Nanobody variants against an Asp23/Gls24 family protein

The target is an Asp23/Gls24 family envelope stress response protein from Veillonellaceae.

Target sequence: MSSGGEGKDYVVSQAALEKIVRTAASGTTGVAPDKKVRLTVKQKDGAVTVQIQIAALYGSRLRELALAVQHHTAQAVRDMIGPDALTVDVTIDDIVMPREA

Starting nanobody, numbered sequentially rather than by an antibody scheme: EVQLLESGGGEVQPGGSLRLSCAASGFTLSSYAMSWYRQAPGKQREWVSTITARGRTHYAESVKGRFTISRDNAKNTLYLQMSSLRAEDTAVYYCAKGRYPTVIIGLEGEYDYWGQGTLVTVKP

Modelled complex:
Amino acid sequence: MSSGGEGKDYVVSQAALEKIVRTAASGTTGVAPDKKVRLTVKQKDGAVTVQIQIAALYGSRLRELALAVQHHTAQAVRDMIGPDALTVDVTIDDIVMPREA
Amino acid sequence: EVQLLESGGGEVQPGGSLRLSCAASGFTLSSYAMSWYRQAPGKQREWVSTITARGRTHYAESVKGRFTISRDNAKNTLYLQMSSLRAEDTAVYYCAKGRYPTVIIGLEGEYDYWGQGTLVTVKP
């Protein structure tokens, strides 16, 4: 199945959608790996709205990080679910030091 | 060559109606998400409405119930019917062609072509 021709009636549970969002957000370089990503996901009328709160690693360029999380999450949701309309809002609400090895 | 030509703007009294048109050329309008945006003086451009390739419509909360997006595929033209107009609806309205059959609202790069805009003024 090609990603460019996704069907219109793809059904995804709330839990599955949240897992997609959490995985994409936490996998973005600069997001603190040891802090849980907080999210709110709403689905209505073919539209998906995602609100994400992340902690950034110290030294990150915060505006660039927020845009990267937004982009990475939005693309993951589009690729795997194909919603008709999608909004992704990102808030950075903490800055943490990287853990020492 | 892709072109988007908006028309239908003008002055209207509060509570009035206007219909905006966006004539598209150089592509098949129904193959892409098509959106209306607006920009009031001194403000950022804000999303108003989208009709997706499959024909589903989406609206900003501020215009829901008052504005209707539609298209005429035979004329390759996008429309925005505006009713119950308010002073806060005063803005330049832009037609935008999406890159995809669906839309991600607020993501830069979702649109590859924009019209030049048409001014809507709602008089006090």

All structures and outcomes here are computed predictions, plausible but untested by experiment.

Design 1 puts tyrosine in place of Thr102, a binder CDR3 residue that hydrogen-bonds to target Arg78 and rests against target Asp84. Is binding preserved, improved, or reduced?

Result: Greatly reduced, by prediction, so the starting nanobody remains the current lead. The variant cannot be placed reliably on the target, perhaps because an aromatic ring needs more room than threonine's site offers.

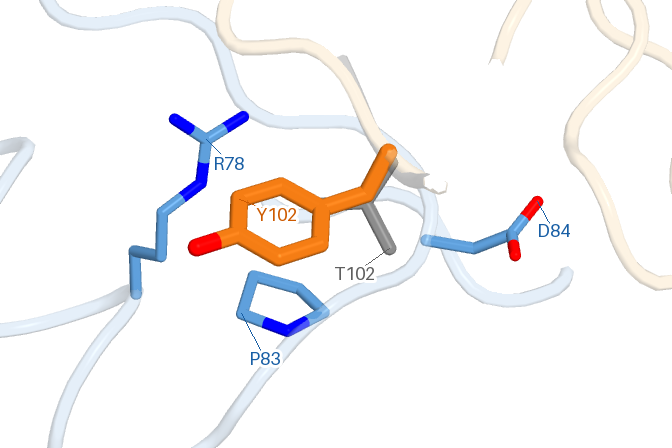
Tyrosine (orange) in place of binder Thr102 (gray), laid onto the earlier pose, with target Arg78, Pro83 and Asp84 in blue. In every panel, a dashed line is a polar contact in that particular model; the discussion ignores those that don't recur across predictions.

Design 2 gives the binder tryptophan in place of Tyr100, which lies against target Arg78, and phenylalanine in place of Leu107, which touches target Gln70. Does this pair improve binding?

Result: No, predicted binding is much worse, and the lead stands. No dependable bound structure emerges. Both side chains grow, so crowding is plausible, but either mutation could be responsible.

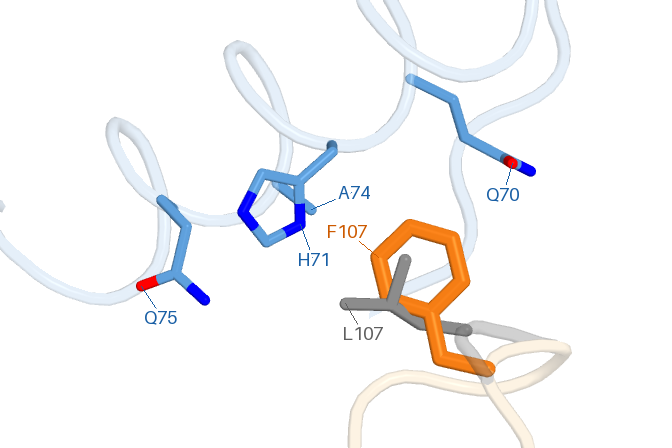
Phenylalanine in place of binder Leu107, with target Gln70, His71, Ala74 and Gln75.

Design 3 has methionine in place of His58 in the binder's CDR2. The histidine hydrogen-bonds to target Asp84 and sits against both it and Ala85. What is the verdict: tighter, looser, or the same binding?

Result: Far looser in the model, and the mutation is dropped. The binder's placement becomes uncertain. Methionine cannot replace histidine's hydrogen bond, which may matter in the starting pose.

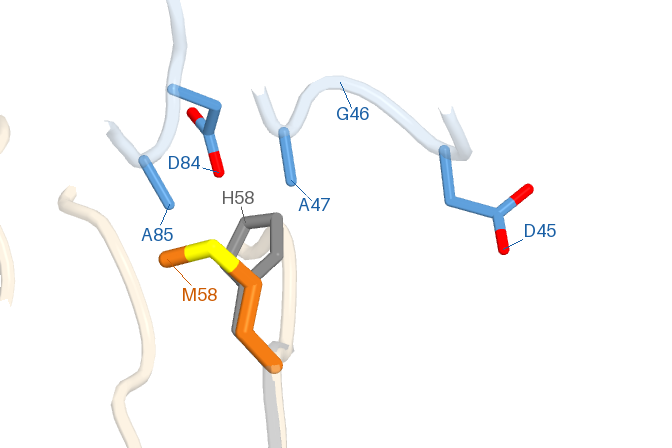
Methionine in place of binder His58, laid onto the earlier pose near target Asp84 and Ala85.

Design 4 combines glycine in place of Ala33 with asparagine in place of Arg56. Binder Ala33, in CDR1, has no lasting target contact, while Arg56, in CDR2, leans on target Asp84. How does this affect recognition of the target?

Result: Predicted recognition improves greatly, and both mutations pass into the current lead. Asn56 hydrogen-bonds to Asp84, while Gly33 still makes no lasting contact. The pose shifts: binder Arg54 meets Asp84, and binder Thr102 leaves Asp84 to lie against target Arg78 and hydrogen-bond to the backbone of target Pro83. Binder His58 loses its hydrogen bond to Asp84, and binder Ile104 its contact with Arg78. A short amide may address the carboxylate more precisely than a long arginine, or glycine may let the loops settle differently; their contributions cannot be separated.

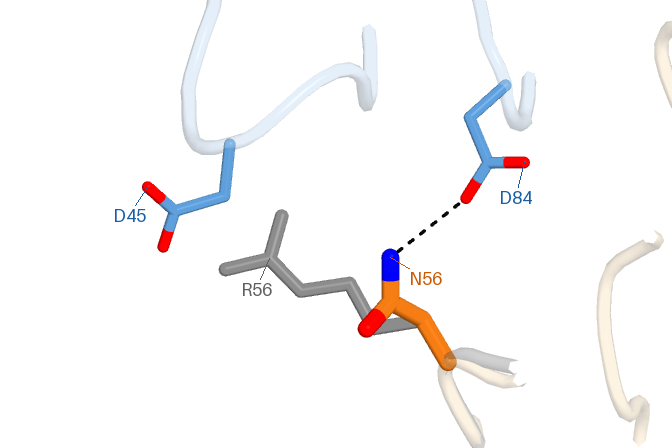
Asparagine in place of binder Arg56, with the old binder laid onto the new pose beside target Asp45 and Asp84.

Design 5 puts tryptophan in place of Thr102, the binder residue now nestled against target Arg78 and Pro83 and bonded to the latter's backbone. Would this hurt the binder's grip?

Result: Yes, it is expected to weaken binding severely, and threonine stays. The model finds no convincing complex. As with tyrosine, a large ring probably cannot fit where a small side chain reaches the target backbone.

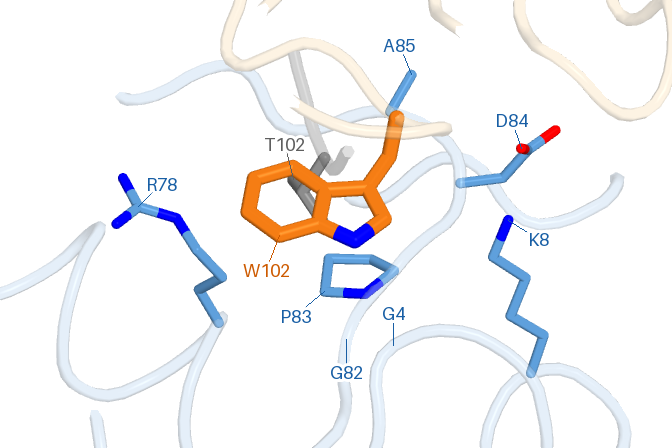
Tryptophan in place of binder Thr102, with target residues including Arg78, Pro83 and Asp84.

Design 6 concerns binder Thr52, a CDR2 residue that touches and hydrogen-bonds to target Asp84. If we introduce histidine in place of Thr52, should we expect improvement?

Result: No, expect a steep decline; the lead is unchanged. The new contacts cannot be read reliably. Histidine can donate a hydrogen bond, but its ring probably puts the donor in a different spot from threonine's hydroxyl.

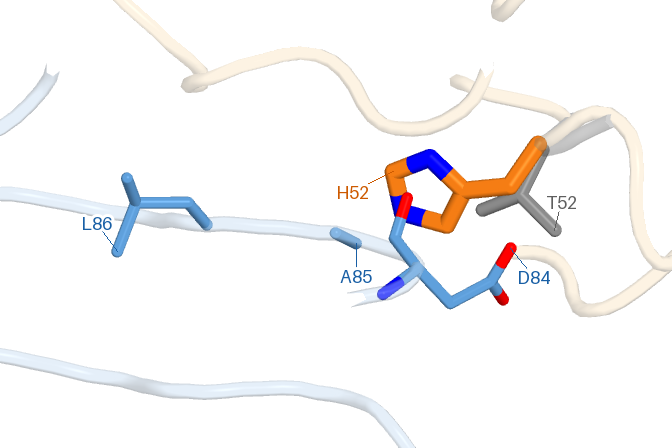
Histidine in place of binder Thr52, laid onto the earlier pose by target Asp84, Ala85 and Leu86.

Design 7 gives the binder phenylalanine in place of Tyr100, which contacts target Arg78, and asparagine in place of Gly109, which grazes target His71. Is binding preserved, improved, or reduced?

Result: Sharply reduced in the prediction, and neither mutation is kept. Phe100 still meets Arg78, and Asn109 touches and hydrogen-bonds to His71, but binder Leu107 loses its own contact with His71. The new bond may not repay the loss of tyrosine's hydroxyl or glycine's flexibility.

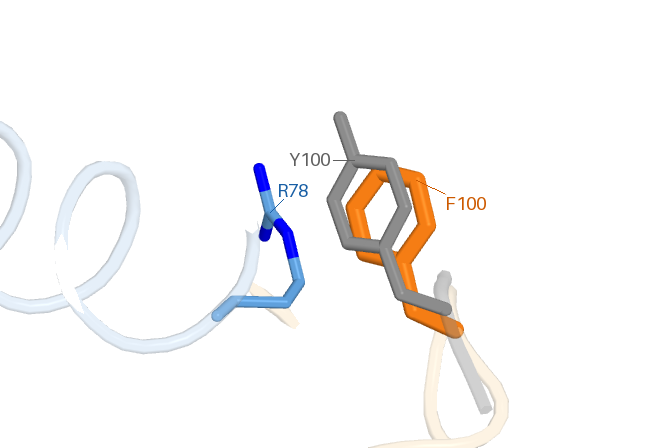
Phenylalanine in place of binder Tyr100, beside target Arg78.

Design 8 pairs tryptophan in place of Tyr100, beside target Arg78, with leucine in place of Ile105, where the binder's backbone hydrogen-bonds to that of target Leu86. Does this improve binding?

Result: No, modelled binding is far worse, so the lead holds. Trp100 keeps the Arg78 contact and Leu105 keeps the backbone bond, leaving the decline unexplained by the contacts.

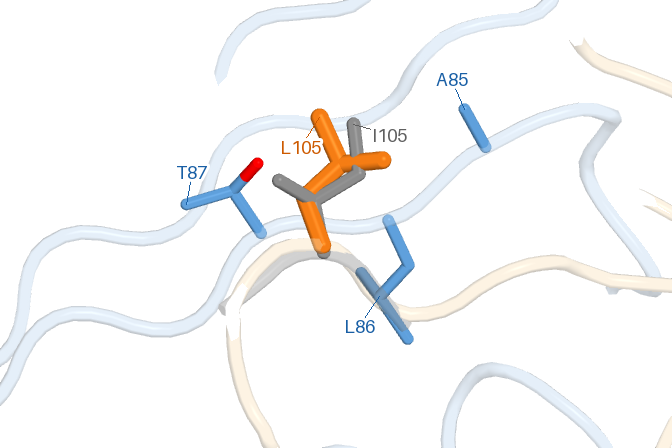
Leucine in place of binder Ile105, alongside target Ala85, Leu86 and Thr87.

Design 9 has isoleucine in place of Val103 and serine in place of Glu110. Binder Val103 pairs its backbone with target Asp84 and Leu86 and touches Ala85. Binder Glu110 forms a salt bridge with target Arg78 and both touches and hydrogen-bonds to target His71. Is binding tighter, looser, or the same?

Result: Much looser, as computed, and both mutations are discarded. No trustworthy pose is found. Serine is short and uncharged, so losing the salt bridge is a likely cost, though isoleucine's added bulk could contribute.

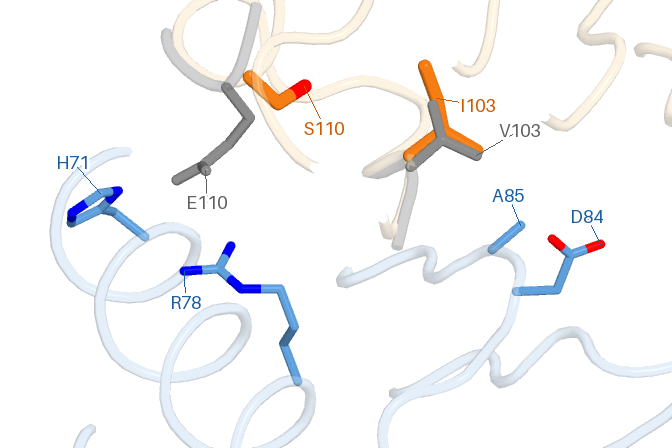
Isoleucine and serine in place of binder Val103 and Glu110, with target His71, Arg78, Asp84 and Ala85.

Design 10 puts arginine in place of Thr52 and histidine in place of Asn56, replacing binder residues that each hydrogen-bond to target Asp84. What happens to recognition?

Result: Predicted recognition suffers badly, and the lead is retained. The binding arrangement is unresolved. Although arginine complements aspartate's charge, these larger side chains may be unable to gather closely around it.

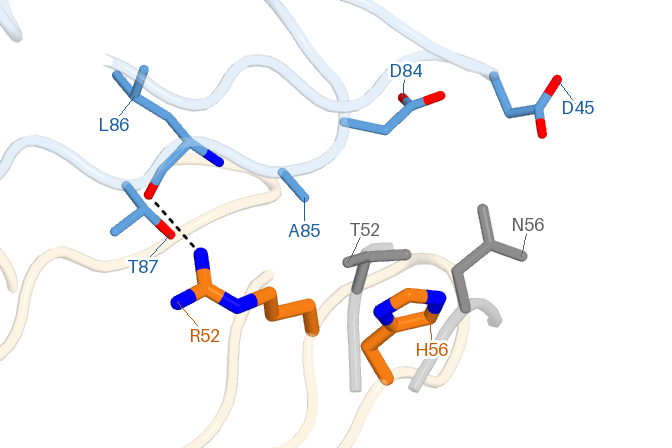
Arginine and histidine in place of binder Thr52 and Asn56, with target residues including Asp45 and Asp84.

Design 11 carries only histidine in place of Glu110, the binder's link to both His71 and Arg78 on the target helix. Would this variant hurt the grip?

Result: Yes, the modelled grip weakens greatly, and glutamate stays. His110 hydrogen-bonds to His71 but no longer nestles against it, and the Arg78 salt bridge is gone. This suggests that a hydrogen bond alone cannot substitute for glutamate's charge and fit.

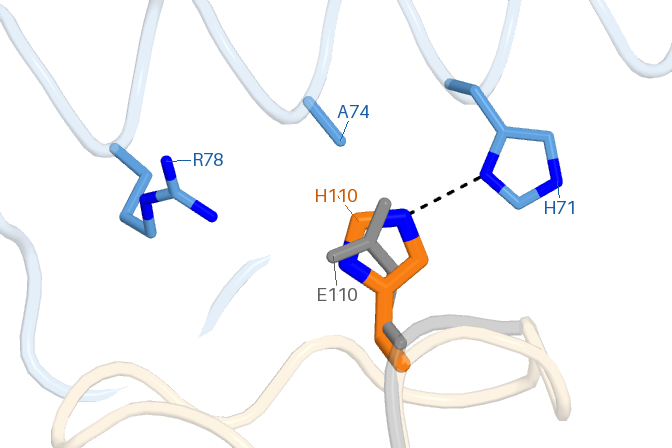
Histidine in place of binder Glu110, with target His71, Ala74 and Arg78.

Design 12 has isoleucine in place of Thr102, where the binder contacts target Arg78 and hydrogen-bonds to the backbone of target Pro83. Should we expect improvement?

Result: No, expect a large decline, which leaves the lead as it is. The model cannot settle on a pose. Isoleucine branches like threonine but is larger and lacks the hydroxyl. Taken with tyrosine and tryptophan, this suggests a need for a compact hydrogen-bond donor.

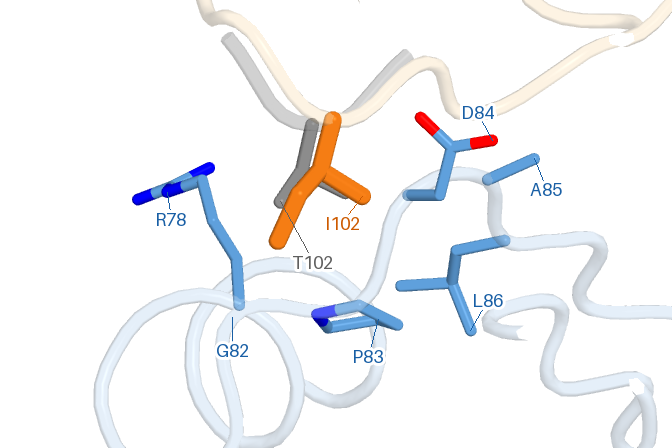
Isoleucine in place of binder Thr102, laid onto the earlier pose near target Arg78, Pro83 and Asp84.

Design 13 puts valine in place of Ile104, a binder residue lying against target Ala74 and Leu86. Is binding preserved, improved, or reduced?

Result: Improved, by prediction, and this design becomes the current lead. Val104 touches the same residues, so the contacts do not explain the gain. Possibly the smaller hydrophobic side chain fits more comfortably between the target's helix and strand.

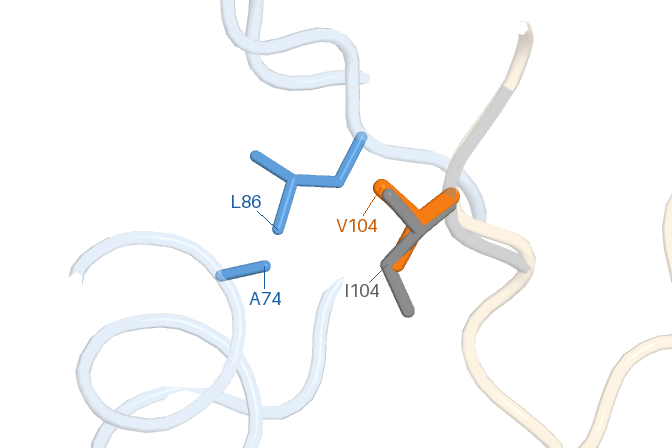
Valine in place of binder Ile104, with target Ala74 and Leu86.

Design 14 tries histidine in place of Thr52 in the lead that now carries Val104. The binder's threonine still touches and hydrogen-bonds to target Asp84. Does the mutation improve binding in this setting?

Result: No, computed binding is again much worse, and Thr52 is kept. His52 touches Asp84 without a hydrogen bond. Binder Arg54 trades its close packing on Asp84 for a salt bridge and bonds to the backbone of target Gly82. Binder Asn56 gains packing against Asp84, while binder Val103 loses its contact with target Ala85. The gains apparently cannot make up for threonine's small size and well-placed hydroxyl.

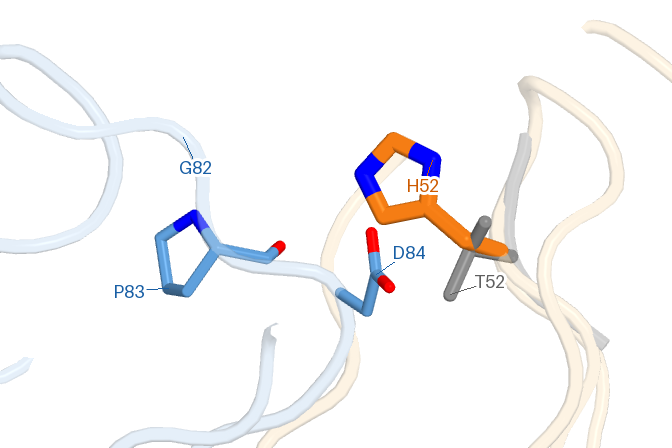
Histidine in place of binder Thr52, with the old binder laid onto the new pose by target Gly82, Pro83 and Asp84.

Design 15 gives the binder asparagine in place of Tyr100, which rests on target Arg78, and aspartate in place of Gly109, which only brushes target His71. What is the verdict: tighter, looser, or the same?

Result: Looser in the model, so neither mutation carries forward. Asn100 still contacts Arg78, and Asp109 hydrogen-bonds to His71, but binder Glu110 loses its hold on that histidine. The neighbouring acids may compete, though removing the aromatic ring could also matter.

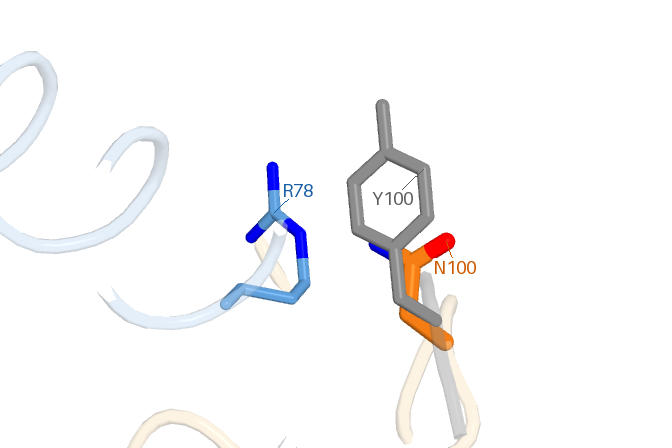
Asparagine in place of binder Tyr100, beside target Arg78.

Design 16 has glutamine in place of Gly109 and methionine in place of Glu110. The binder's glycine scarcely reaches target His71, whereas its glutamate engages both His71 and target Arg78. How is recognition affected?

Result: Recognition is predicted to suffer greatly, and the lead stands. No reliable complex is obtained. Methionine cannot form the salt bridge, in keeping with the other Glu110 replacements, but glutamine may share the blame.

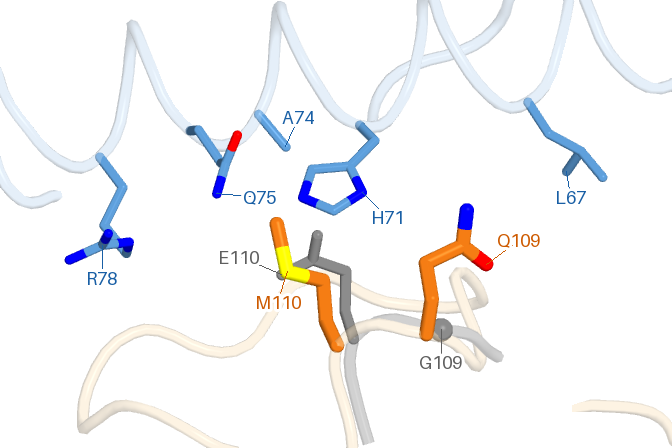
Glutamine and methionine in place of binder Gly109 and Glu110, with target residues including His71 and Arg78.

Design 17 gives the binder asparagine in place of Pro101, which skims target Asp84, and serine in place of Gly109, which skims target His71. Would this hurt the grip?

Result: Yes, predicted binding weakens, and the pair is not kept. Both new residues remain marginal contacts, while binder Leu107 and Glu110 no longer press against His71. Proline restricts the backbone and glycine permits unusual turns, so either mutation could alter the loop's shape.

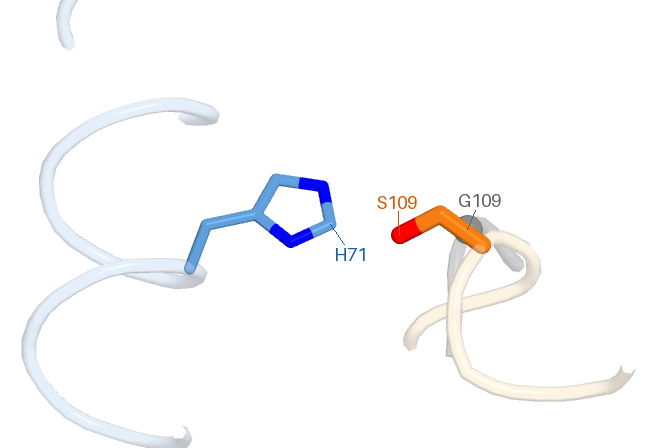
Serine in place of binder Gly109, beside target His71.

The best overall is design 13, predicted to be far better than the start. It carries glycine in place of Ala33, asparagine in place of Arg56 and valine in place of Ile104, and its interface is modelled with confidence.

Its sequence: EVQLLESGGGEVQPGGSLRLSCAASGFTLSSYGMSWYRQAPGKQREWVSTITARGNTHYAESVKGRFTISRDNAKNTLYLQMSSLRAEDTAVYYCAKGRYPTVVIGLEGEYDYWGQGTLVTVKP

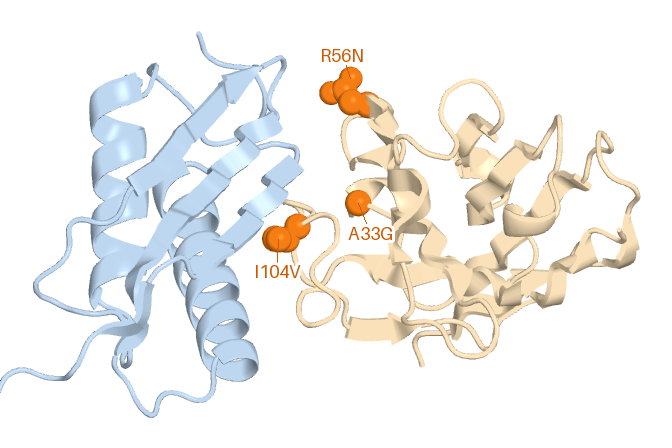
The whole final complex, with the target pale blue, the binder pale orange and the side chains that differ from the start as orange spheres.

The predictions favor a binder that meets the target's loop residue Asp84 with compact hydrogen-bond donors, Thr52 and Asn56, supported by Arg54. In CDR3 they favor a small hydroxyl-bearing Thr102 for the backbone of target Pro83, backbone pairing of Val103 and Ile105 with the target strand at Leu86, and a modest hydrophobic Val104 against target Ala74 and Leu86. Along the target helix, binder Tyr100 rests on Arg78, binder Leu107 covers Gln70 and His71, and the binder's negatively charged Glu110 links His71 and Arg78.

The predictions disfavor larger side chains at binder positions 52 and 102, and loss of the acid at 110. They also lean toward keeping Tyr100, Pro101, Val103, Ile105, Leu107 and Gly109, although these are changed only in pairs. An added hydrogen bond at position 109 brings no predicted gain in designs where neighbouring binder residues lose contact with target His71.